# Maturing a Minibinder Against a RelE/StbE-Family Toxin

The target is an mRNA interferase toxin of the RelE/StbE family, from a bacterium of the Patescibacteria group. Toxins of this kind stop growth by cutting messenger RNA.

Target sequence: MKIAKSPSFKDSFEKRGNEKLKSALERRLKLFVDDPFHKWLHNHPLKGEYAGHRSINITGDYRAIYIPDGSGCAIFIEFGTHDQLYGK

The binder is a minibinder of 67 residues.

Starting design: SEEEYEQLFSRVMNELGITNPEDRSLLTSMGRGYVESGLYTKEEVERRFRTMVRNYKRSKGEDERDQ

Predicted complex (target, then binder):
Amino acid sequence: MKIAKSPSFKDSFEKRGNEKLKSALERRLKLFVDDPFHKWLHNHPLKGEYAGHRSINITGDYRAIYIPDGSGCAIFIEFGTHDQLYGK
Amino acid sequence: SEEEYEQLFSRVMNELGITNPEDRSLLTSMGRGYVESGLYTKEEVERRFRTMVRNYKRSKGEDERDQ
């Protein structure tokens, strides 16, 4: 599986990330590329505002939201904690 | 050849009991990622695709159980 990081993903990571989260993200994206449904990723579809999107777990409460593009690429849209992504 | 990989994906999904069209479309899309990377032989693509499908089935079963 190929990946791409959208501008919105890069912006959200710049706001919310740090060096430890960068390392965790890189490890989980490597795992995702190799085996996108590995049990540690908890890859699942989203509902509501994110209908058509999917989520993977990065570390702790942090998630990465993506859309499969239909051609073998996952386009990552947003990074944040559960509350940052789904709060309110 | 794209047709050869599409037939390989279809065969694996048939063997592993993936019949839902939406699931087949999703898994085929992700399988194309292995091919387009240029990093894998056909045998390695098949192995990775088969593992991915098995893990997908496990993941979907857990989602349905947990509701």

The starting design used its second and third helices to hold the target. In the middle, binder residues Met30, Met52, Asn55 and Tyr56 gathered around the target's Phe37, with the target's Met1, Pro36 and Tyr66 close to Met30. Around this greasy centre lay polar contacts. The binder's Glu36 formed a salt bridge with the target's Lys2, its Arg48 formed another with the target's Asp34, and its Asn55 hydrogen-bonded to the target's Asp35. At one edge, Leu26, Ser29 and Arg32 of the binder met the target's Pro68 and the loop from Gly70 to Gly72.

Structures and outcomes alike are computed, not measured: each verdict reflects how favorably a structure prediction model judged that mutant's interface. Each mutant was built on the working design, and replaced it only if predicted to be better.

## 1. S29F + E36A

This mutant paired two substitutions on helix 2, S29F and E36A. Predicted affinity fell, and the working design stayed as it was. Ser29 had packed on the target's Gly70 and shared a backbone-to-backbone hydrogen bond with Gly72. Phe29 lay instead against the target's Met1, Pro68, Asp69, Gly72, Cys73 and Ala74. Ala36 still packed on the target's Lys2 but could not form a salt bridge, while the binder's Gly33 gained a backbone hydrogen bond with Met1. Perhaps the added greasy contact did not repay the polar contacts lost, though the two substitutions cannot be separated.

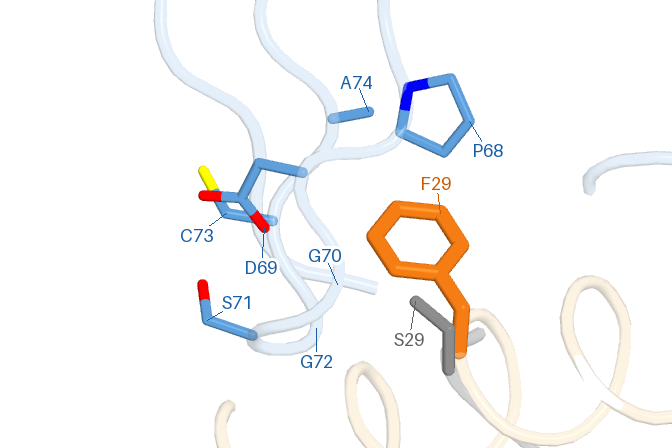
S29F in close-up, with the old side chain in gray, the new one in orange and the target's residues, including Pro68, Gly70, Gly72 and Cys73, in blue. Each close-up shows one of several predicted models, with close polar atoms joined by dashes; the text follows the consensus of the predictions, so the two can differ.

## 2. L27Y + N55M

Here L27Y on helix 2 was joined to N55M on helix 3. The model gave a large predicted loss, so the mutant was dropped. It also found no placement it trusted, which leaves only the old contacts to reason from. Leu27 had made slight contact with the target's Phe37, whereas Asn55 packed on Phe37 and hydrogen-bonded to Asp35. Methionine is a poor hydrogen-bonding partner for an acid, which may have contributed.

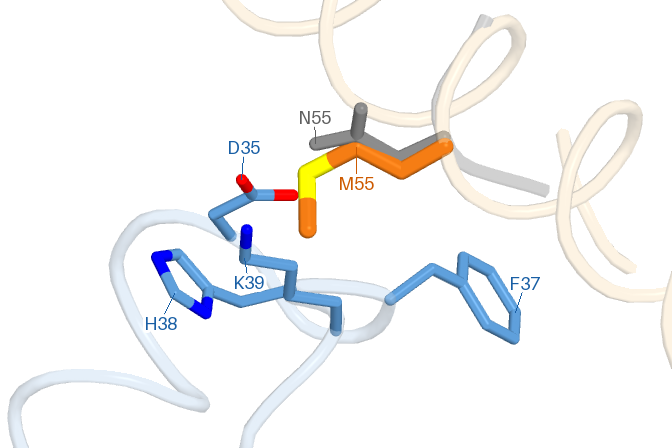
N55M laid onto the earlier design's pose, near the target's Asp35, Phe37, His38 and Lys39.

## 3. G33W + N55H

The next mutant combined G33W on helix 2 with N55H on helix 3. It was far less likely to bind, by the model, and was set aside. His55 kept both of Asn55's contacts, the hydrogen bond to the target's Asp35 and the packing on Phe37. Trp33 packed on the target's Met1, Lys2 and Val33, where Gly33 had made only passing contact. Meanwhile three neighbours lost contacts: Met30 with Tyr66, Arg32 with the backbone of Gly70, and Glu36 with Lys2. A likely reading is that so large a side chain in place of glycine disturbed the residues around it.

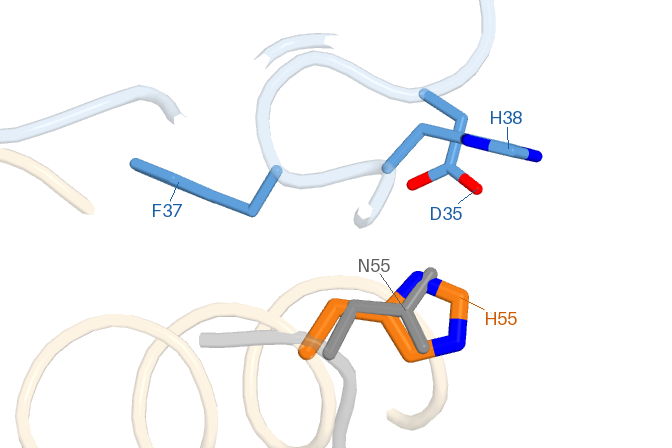
N55H in close-up, beside the target's Asp35, Phe37 and His38.

## 4. M30F + R48K + D63E

Three substitutions came together: M30F on helix 2, and R48K and D63E on helix 3. Computed binding went up, and this mutant became the working design. Phe30 packed on the same target residues as Met30 had: Met1, Pro36, Phe37 and Tyr66. Lys48 kept the salt bridge with the target's Asp34. Glu63 packed on His44 and Pro45, which Asp63 had only grazed, and the binder's Gly33 gained a backbone hydrogen bond with Met1. A flat aromatic ring plausibly suits the greasy, partly aromatic patch at position 30, but the credit belongs to the set.

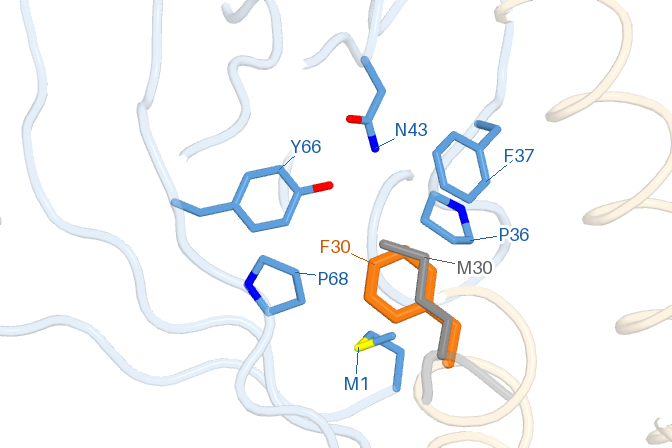
M30F in close-up, facing the target's Met1, Pro36, Phe37, Tyr66 and Pro68.

## 5. S29V

S29V was tested alone. Predicted affinity was essentially unchanged, so the working design was kept. Val29 packed on the target's Asp69 and Gly72, but the packing on Gly70 and the backbone hydrogen bond with Gly72 were gone. Nearby, the binder's Leu26 now packed on the target's Arg54. Gains and losses seem to have roughly cancelled.

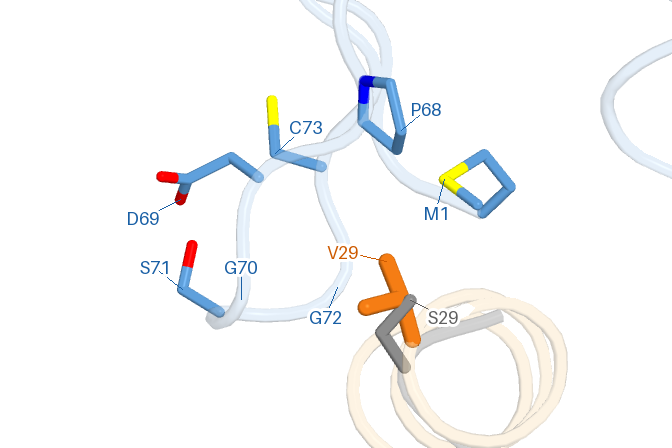
S29V in close-up, at the target loop holding Asp69, Gly70, Ser71 and Gly72.

## 6. S29L + M52K + S59L

This mutant carried S29L on helix 2 with M52K and S59L on helix 3. The predicted loss was large, and nothing was carried forward. With no trustworthy placement from the model, the new side chains cannot be described. Before the change, Met52 had packed on the target's Pro36 and Phe37, while Ser59 lightly touched Phe37 and Asn43. Putting a charged lysine where methionine met a greasy surface is a plausible part of the trouble, though the other two changes may have mattered as well.

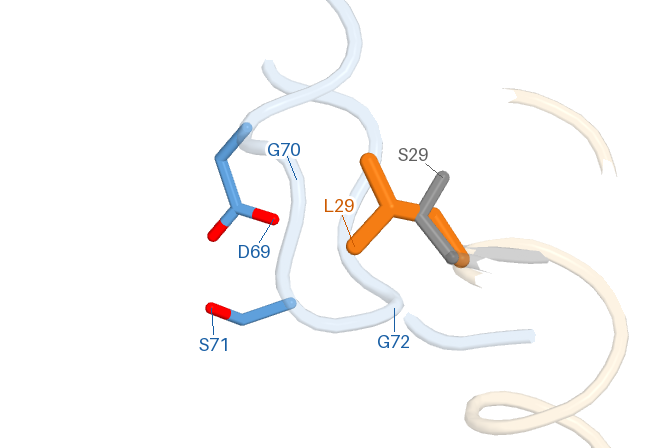
S29L laid onto the earlier design's pose, near the target's Asp69, Gly70, Ser71 and Gly72.

## 7. R32I + N55D

R32I on helix 2 was paired with N55D on helix 3. Computed binding went down sharply, and the working design stood. Arg32's hydrogen bond to the backbone of the target's Gly70 gave way to Ile32 packing on Gly72. Asp55 still packed on the target's Phe37, but now sat close to Asp35, which carries the same negative charge. The Ser29 side chain gained hydrogen bonds to the backbone of Gly70 and Gly72, evidently not enough to compensate. Repulsion between the two acids is a reasonable suspect, not a proven one.

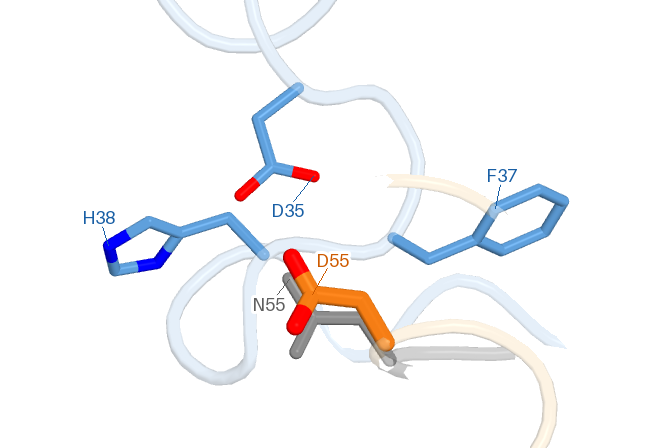
N55D in close-up, beside the target's Asp35, Phe37 and His38.

## 8. L27I + Y34E + R58E

Two substitutions on helix 2, L27I and Y34E, came with R58E on helix 3. By the model, the mutant was much less likely to bind, and it was discarded. Tyr34 had packed on the target's Asp34 and hydrogen-bonded to its backbone; Glu34 merely brushed Met1. Arg58 had hydrogen-bonded to the backbone of Phe37 and packed on Lys39, but Glu58 held no lasting contact, and neither did Ile27. New contacts from the binder's Leu26 to Arg54 and from Lys48 to the backbone of Asp34 did not rescue it. Adding negative charge near the target's own acids probably hurt.

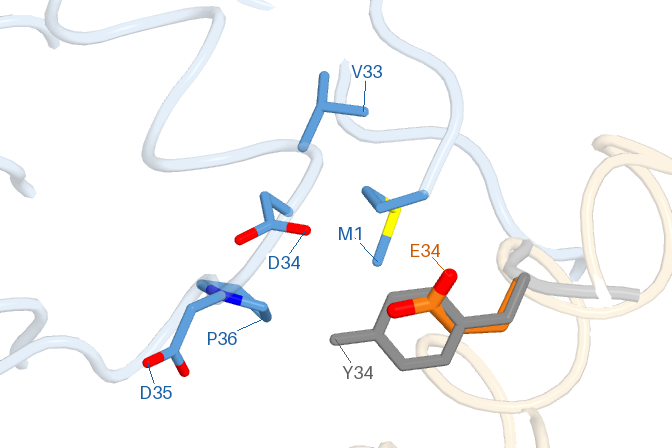
Y34E in close-up, near the target's Met1, Val33, Asp34, Asp35 and Pro36.

## 9. S29N

The only substitution was S29N. The model saw no real difference in binding, and the working design remained in place. The Asn29 side chain hydrogen-bonded to the backbone of the target's Gly70, Ser71 and Gly72 and still packed on Gly70, in place of serine's backbone-to-backbone bond with Gly72. The binder's Leu26 also packed on Phe37 and Arg54. The contacts look richer, and they do not explain why the prediction failed to move.

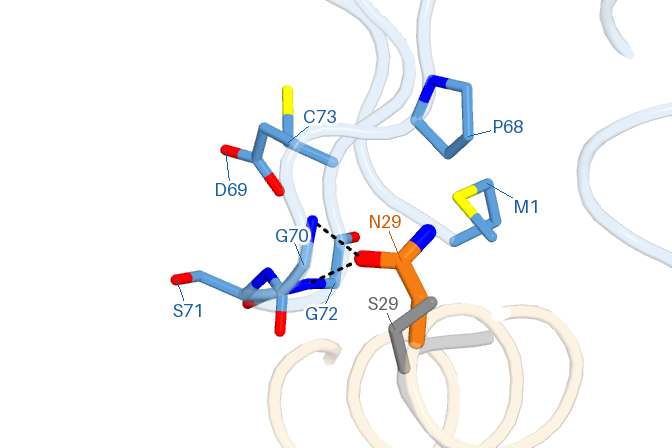
S29N in close-up, at the target's Gly70, Ser71 and Gly72.

## 10. Y56F

Y56F, on helix 3, removed a single hydroxyl group. It brought a predicted gain, and Phe56 joined the working design. Both the old and the new ring packed on the target's Phe37, and the binder's Leu26 now packed on Arg54 too. Since the hydroxyl had made no contact of note with the target, losing it may simply have made a greasy contact greasier. With no other substitution present, the gain belongs to this one.

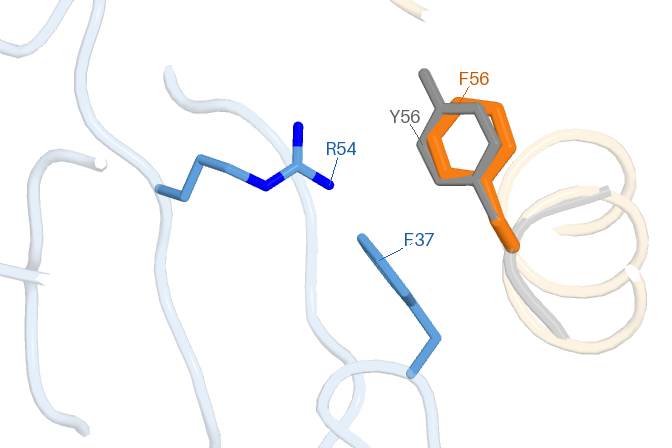
Y56F in close-up, with the target's Phe37 and Arg54.

## 11. S29N + Y34H + E63T

S29N and Y34H on helix 2 were combined with E63T on helix 3. Predicted affinity fell steeply, leaving the working design unchanged. Asn29 again hydrogen-bonded to the backbone of the target's Gly70, Ser71 and Gly72. His34, however, only skimmed Met1, Val33 and Asp34, without tyrosine's hydrogen bond to the backbone of Asp34. Thr63 touched His44 lightly and lost the slight contacts with Asn43 and Pro45. As S29N alone had been neutral, suspicion falls on the other two, where weaker contacts may have added up.

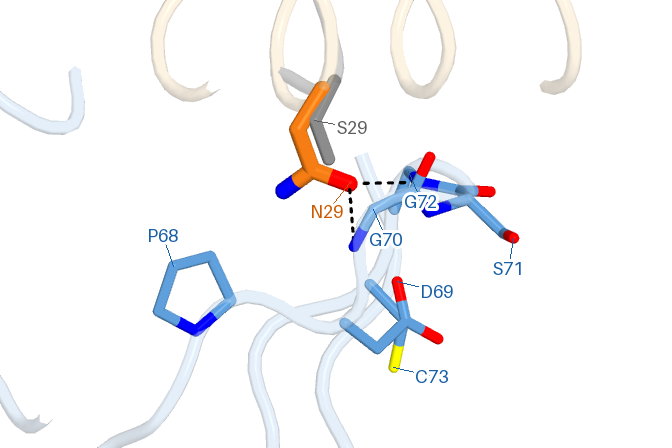
S29N in close-up within the triple mutant, near the target's Asp69, Gly70, Ser71 and Gly72.

## 12. Y34W + K42F

Y34W on helix 2 was joined by K42F on helix 3. Computed binding held level, so the mutant was not adopted. Trp34 packed on the target's Met1 and Pro36 and hydrogen-bonded to the backbone of Val33, replacing tyrosine's hydrogen bond to the backbone of Asp34. Position 42 had no steady contact with the target before or after. The improved packing at position 34 would suggest a gain, so the contacts leave this result unexplained.

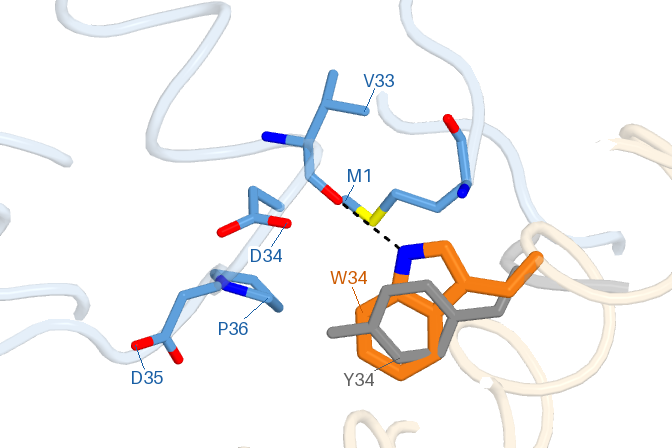
Y34W in close-up, near the target's Met1, Val33, Asp34 and Pro36.

## 13. E36A + E63D

This mutant shortened two acidic side chains, with E36A on helix 2 and E63D on helix 3. There was no meaningful change in predicted affinity, and the working design was retained. Ala36 gave up the salt bridge with the target's Lys2, keeping only a faint contact. Asp63 made the same light contacts with Asn43, His44 and Pro45 as Glu63 had. The Ser29 side chain picked up a hydrogen bond to the backbone of Gly70. The model seems to place little weight on the Lys2 salt bridge here.

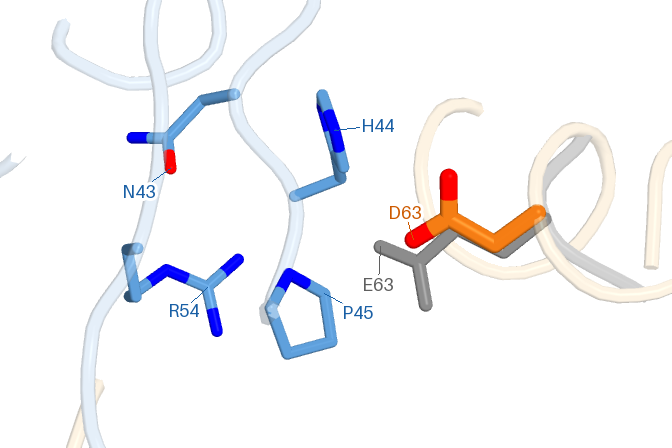
E63D in close-up, near the target's Asn43, His44, Pro45 and Arg54.

## 14. F30N

F30N was made by itself, in the middle of helix 2. The result was a large predicted loss, and Phe30 stayed. Phe30 had packed on six target residues: Met1, Phe32, Pro36, Phe37, Tyr66 and Pro68. With Asn30, the model could no longer place the binder with any assurance. Asparagine is smaller and polar, so it was probably a poor filler for such a greasy pocket. Because nothing else changed, this loss can be pinned on position 30.

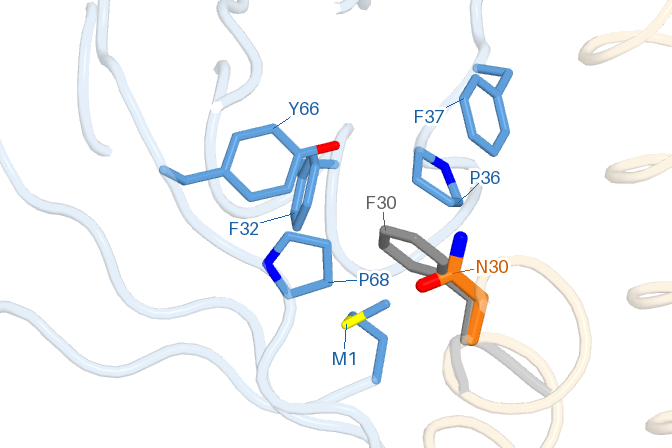
F30N laid onto the earlier design's pose, among the target's Met1, Phe32, Pro36, Phe37, Tyr66 and Pro68.

## 15. L27F + N55T

L27F on helix 2 accompanied N55T on helix 3. The mutant was far less likely to bind, by the model, and went no further. Phe27 packed on the target's Phe37, more firmly than Leu27 had. Thr55 also packed there, but the hydrogen bond to Asp35 was lost. Leu26 gained packing on Phe37, and the Ser29 side chain a hydrogen bond to the backbone of Gly70. Against that, Tyr34 lost its hydrogen bond to the backbone of Asp34, and Arg58 lost its contacts with Phe37 and Lys39. More greasy contact apparently did not make up for the polar contacts lost.

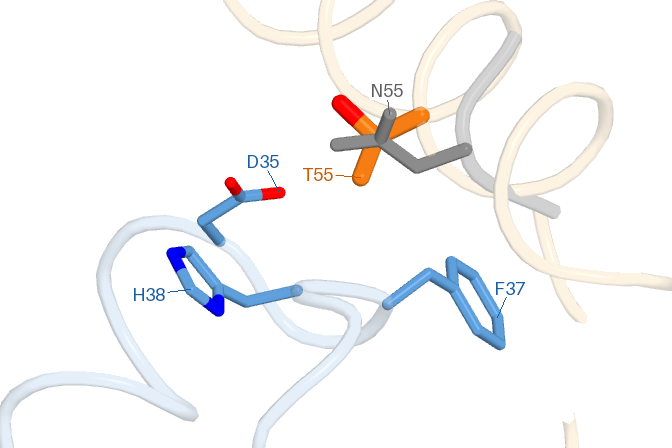
N55T in close-up, beside the target's Asp35, Phe37 and His38.

## 16. S29H + N55L + F56R

S29H on helix 2 was combined with neighbouring substitutions on helix 3, N55L and F56R. Computed binding dropped by a wide margin, and the working design was kept. The model settled on no dependable placement. What stood to be lost was Asn55's hydrogen bond to the target's Asp35 and the packing of Asn55 and Phe56 on Phe37. A charged arginine is an unlikely substitute for a ring resting on another ring, though the three changes cannot be untangled here.

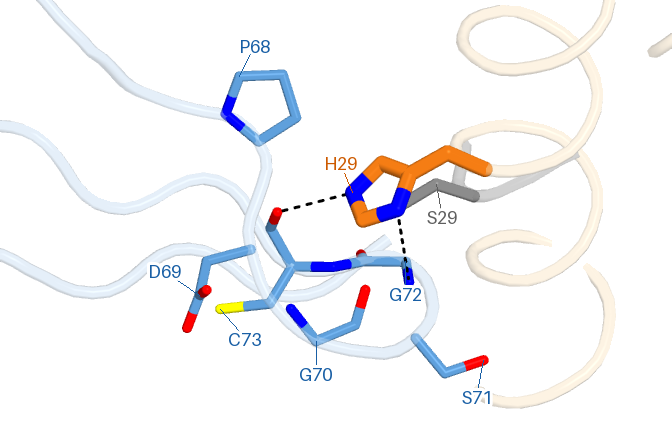
S29H in close-up within the triple mutant, near the target's Pro68, Gly70, Gly72 and Cys73.

## 17. S29H

S29H was then made without companions. Predicted affinity stayed about where it was, and Ser29 was retained. His29 packed on the target's Pro68, Asp69 and Gly72, and its side chain hydrogen-bonded to the backbone of Gly70 and Cys73. Leu26 gained packing on Phe37, while Arg32 lost its hydrogen bond to the backbone of Gly70. One set of contacts appears to have been traded for another of similar worth. On the same background, then, S29H alone does not account for the previous mutant's loss.

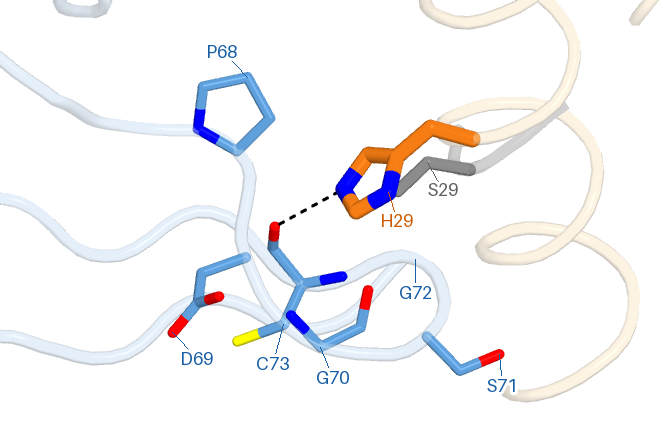
S29H in close-up as a single substitution, near the target's Pro68, Asp69, Gly70, Gly72 and Cys73.

## 18. Y34W + G61A

Y34W on helix 2 returned, this time with G61A on helix 3. The model predicted a gain, and both substitutions entered the working design. Trp34 packed on the target's Met1 and Pro36 and hydrogen-bonded to the backbone of Val33, as it had beside K42F. Position 61 made no steady contact with the target in either form. Alanine generally favors a helix more than glycine does, so a steadier helix 3 may have helped, but the pair shares the credit.

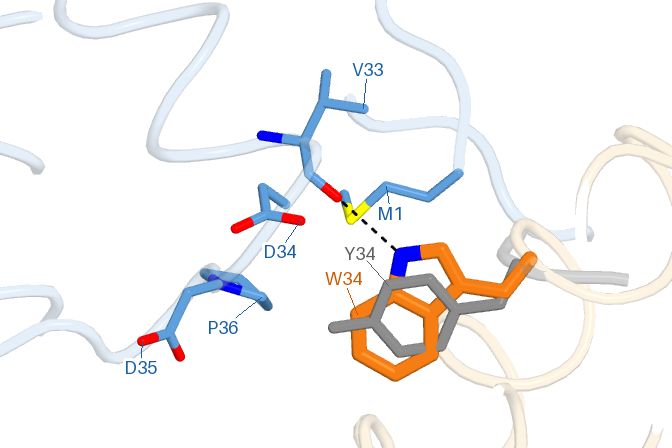
Y34W in close-up, paired with G61A, near the target's Met1, Val33, Asp34 and Pro36.

## 19. L26Q + K48Q

The last mutant placed glutamine at two positions, L26Q on helix 2 and K48Q on helix 3. It suffered a large predicted loss and was rejected. Leu26 had packed on the target's Arg54 and Pro68; Gln26 only brushed them and Phe37. Gln48 stayed near Asp34 without a salt bridge, as glutamine has no charge. Ser29 exchanged its backbone bond with Gly72 for one from its side chain to that residue's backbone, and Phe30 no longer packed on Tyr66. Losing a greasy contact and a charge pair together probably weakened the interface.

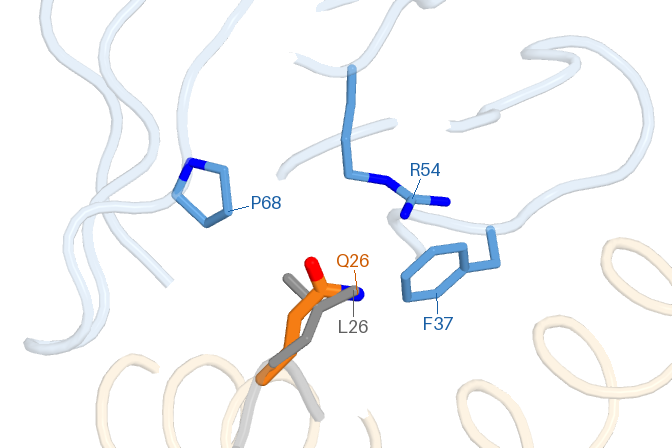
L26Q in close-up, near the target's Phe37, Arg54 and Pro68.

## The final design

The best design overall was the mutant from the eighteenth trial. It carries M30F, Y34W, R48K, Y56F, G61A and D63E, and its predicted affinity is far above that of the starting design.

Final design: SEEEYEQLFSRVMNELGITNPEDRSLLTSFGRGWVESGLYTKEEVERKFRTMVRNFKRSKAEEERDQ

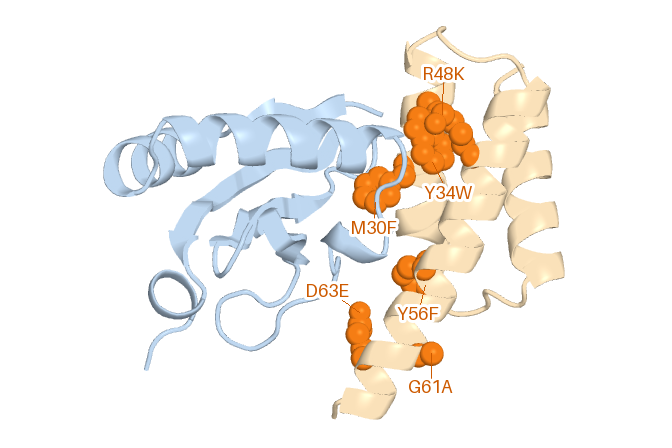
The whole final complex, with the target in pale blue, the binder in pale orange and the side chains that differ from the start as orange spheres.

## What this target wants from a binder

The predictions favor a greasy, largely aromatic core set against the target's Met1, Pro36, Phe37 and Tyr66. Position 30 is the clearest case: phenylalanine served well, and asparagine alone brought a large loss. Position 56 favors phenylalanine over tyrosine, also shown by a single substitution. Position 52 probably wants a greasy side chain, as does 26, though the polar replacements there were tested only in combination. At position 34 a large aromatic looks best. Tryptophan appeared in one neutral and one improved mutant, while glutamate and histidine appeared only in mutants that fell far.

Around that core, charge should complement the target. A positive residue at 48, either lysine or arginine, can pair with the target's Asp34. Asparagine at 55 is worth keeping: every mutant that replaced it fell far, although each carried other changes, and histidine preserved the listed contacts without success. Extra negative charge near Asp34 and Asp35 is best avoided. Arg58 also merits caution, since its one replacement, glutamate, came in a mutant that lost heavily.

Some positions are more forgiving. Serine, valine, asparagine and histidine at 29 were predicted to be about equal, and the Glu36 salt bridge seems dispensable in the improved design. Aspartate was tolerated at 63 in that same mutant. Gly33 is probably best left small, although tryptophan there was tested only alongside another change. More contacts did not reliably mean a better prediction, so a new contact is best weighed against those it displaces.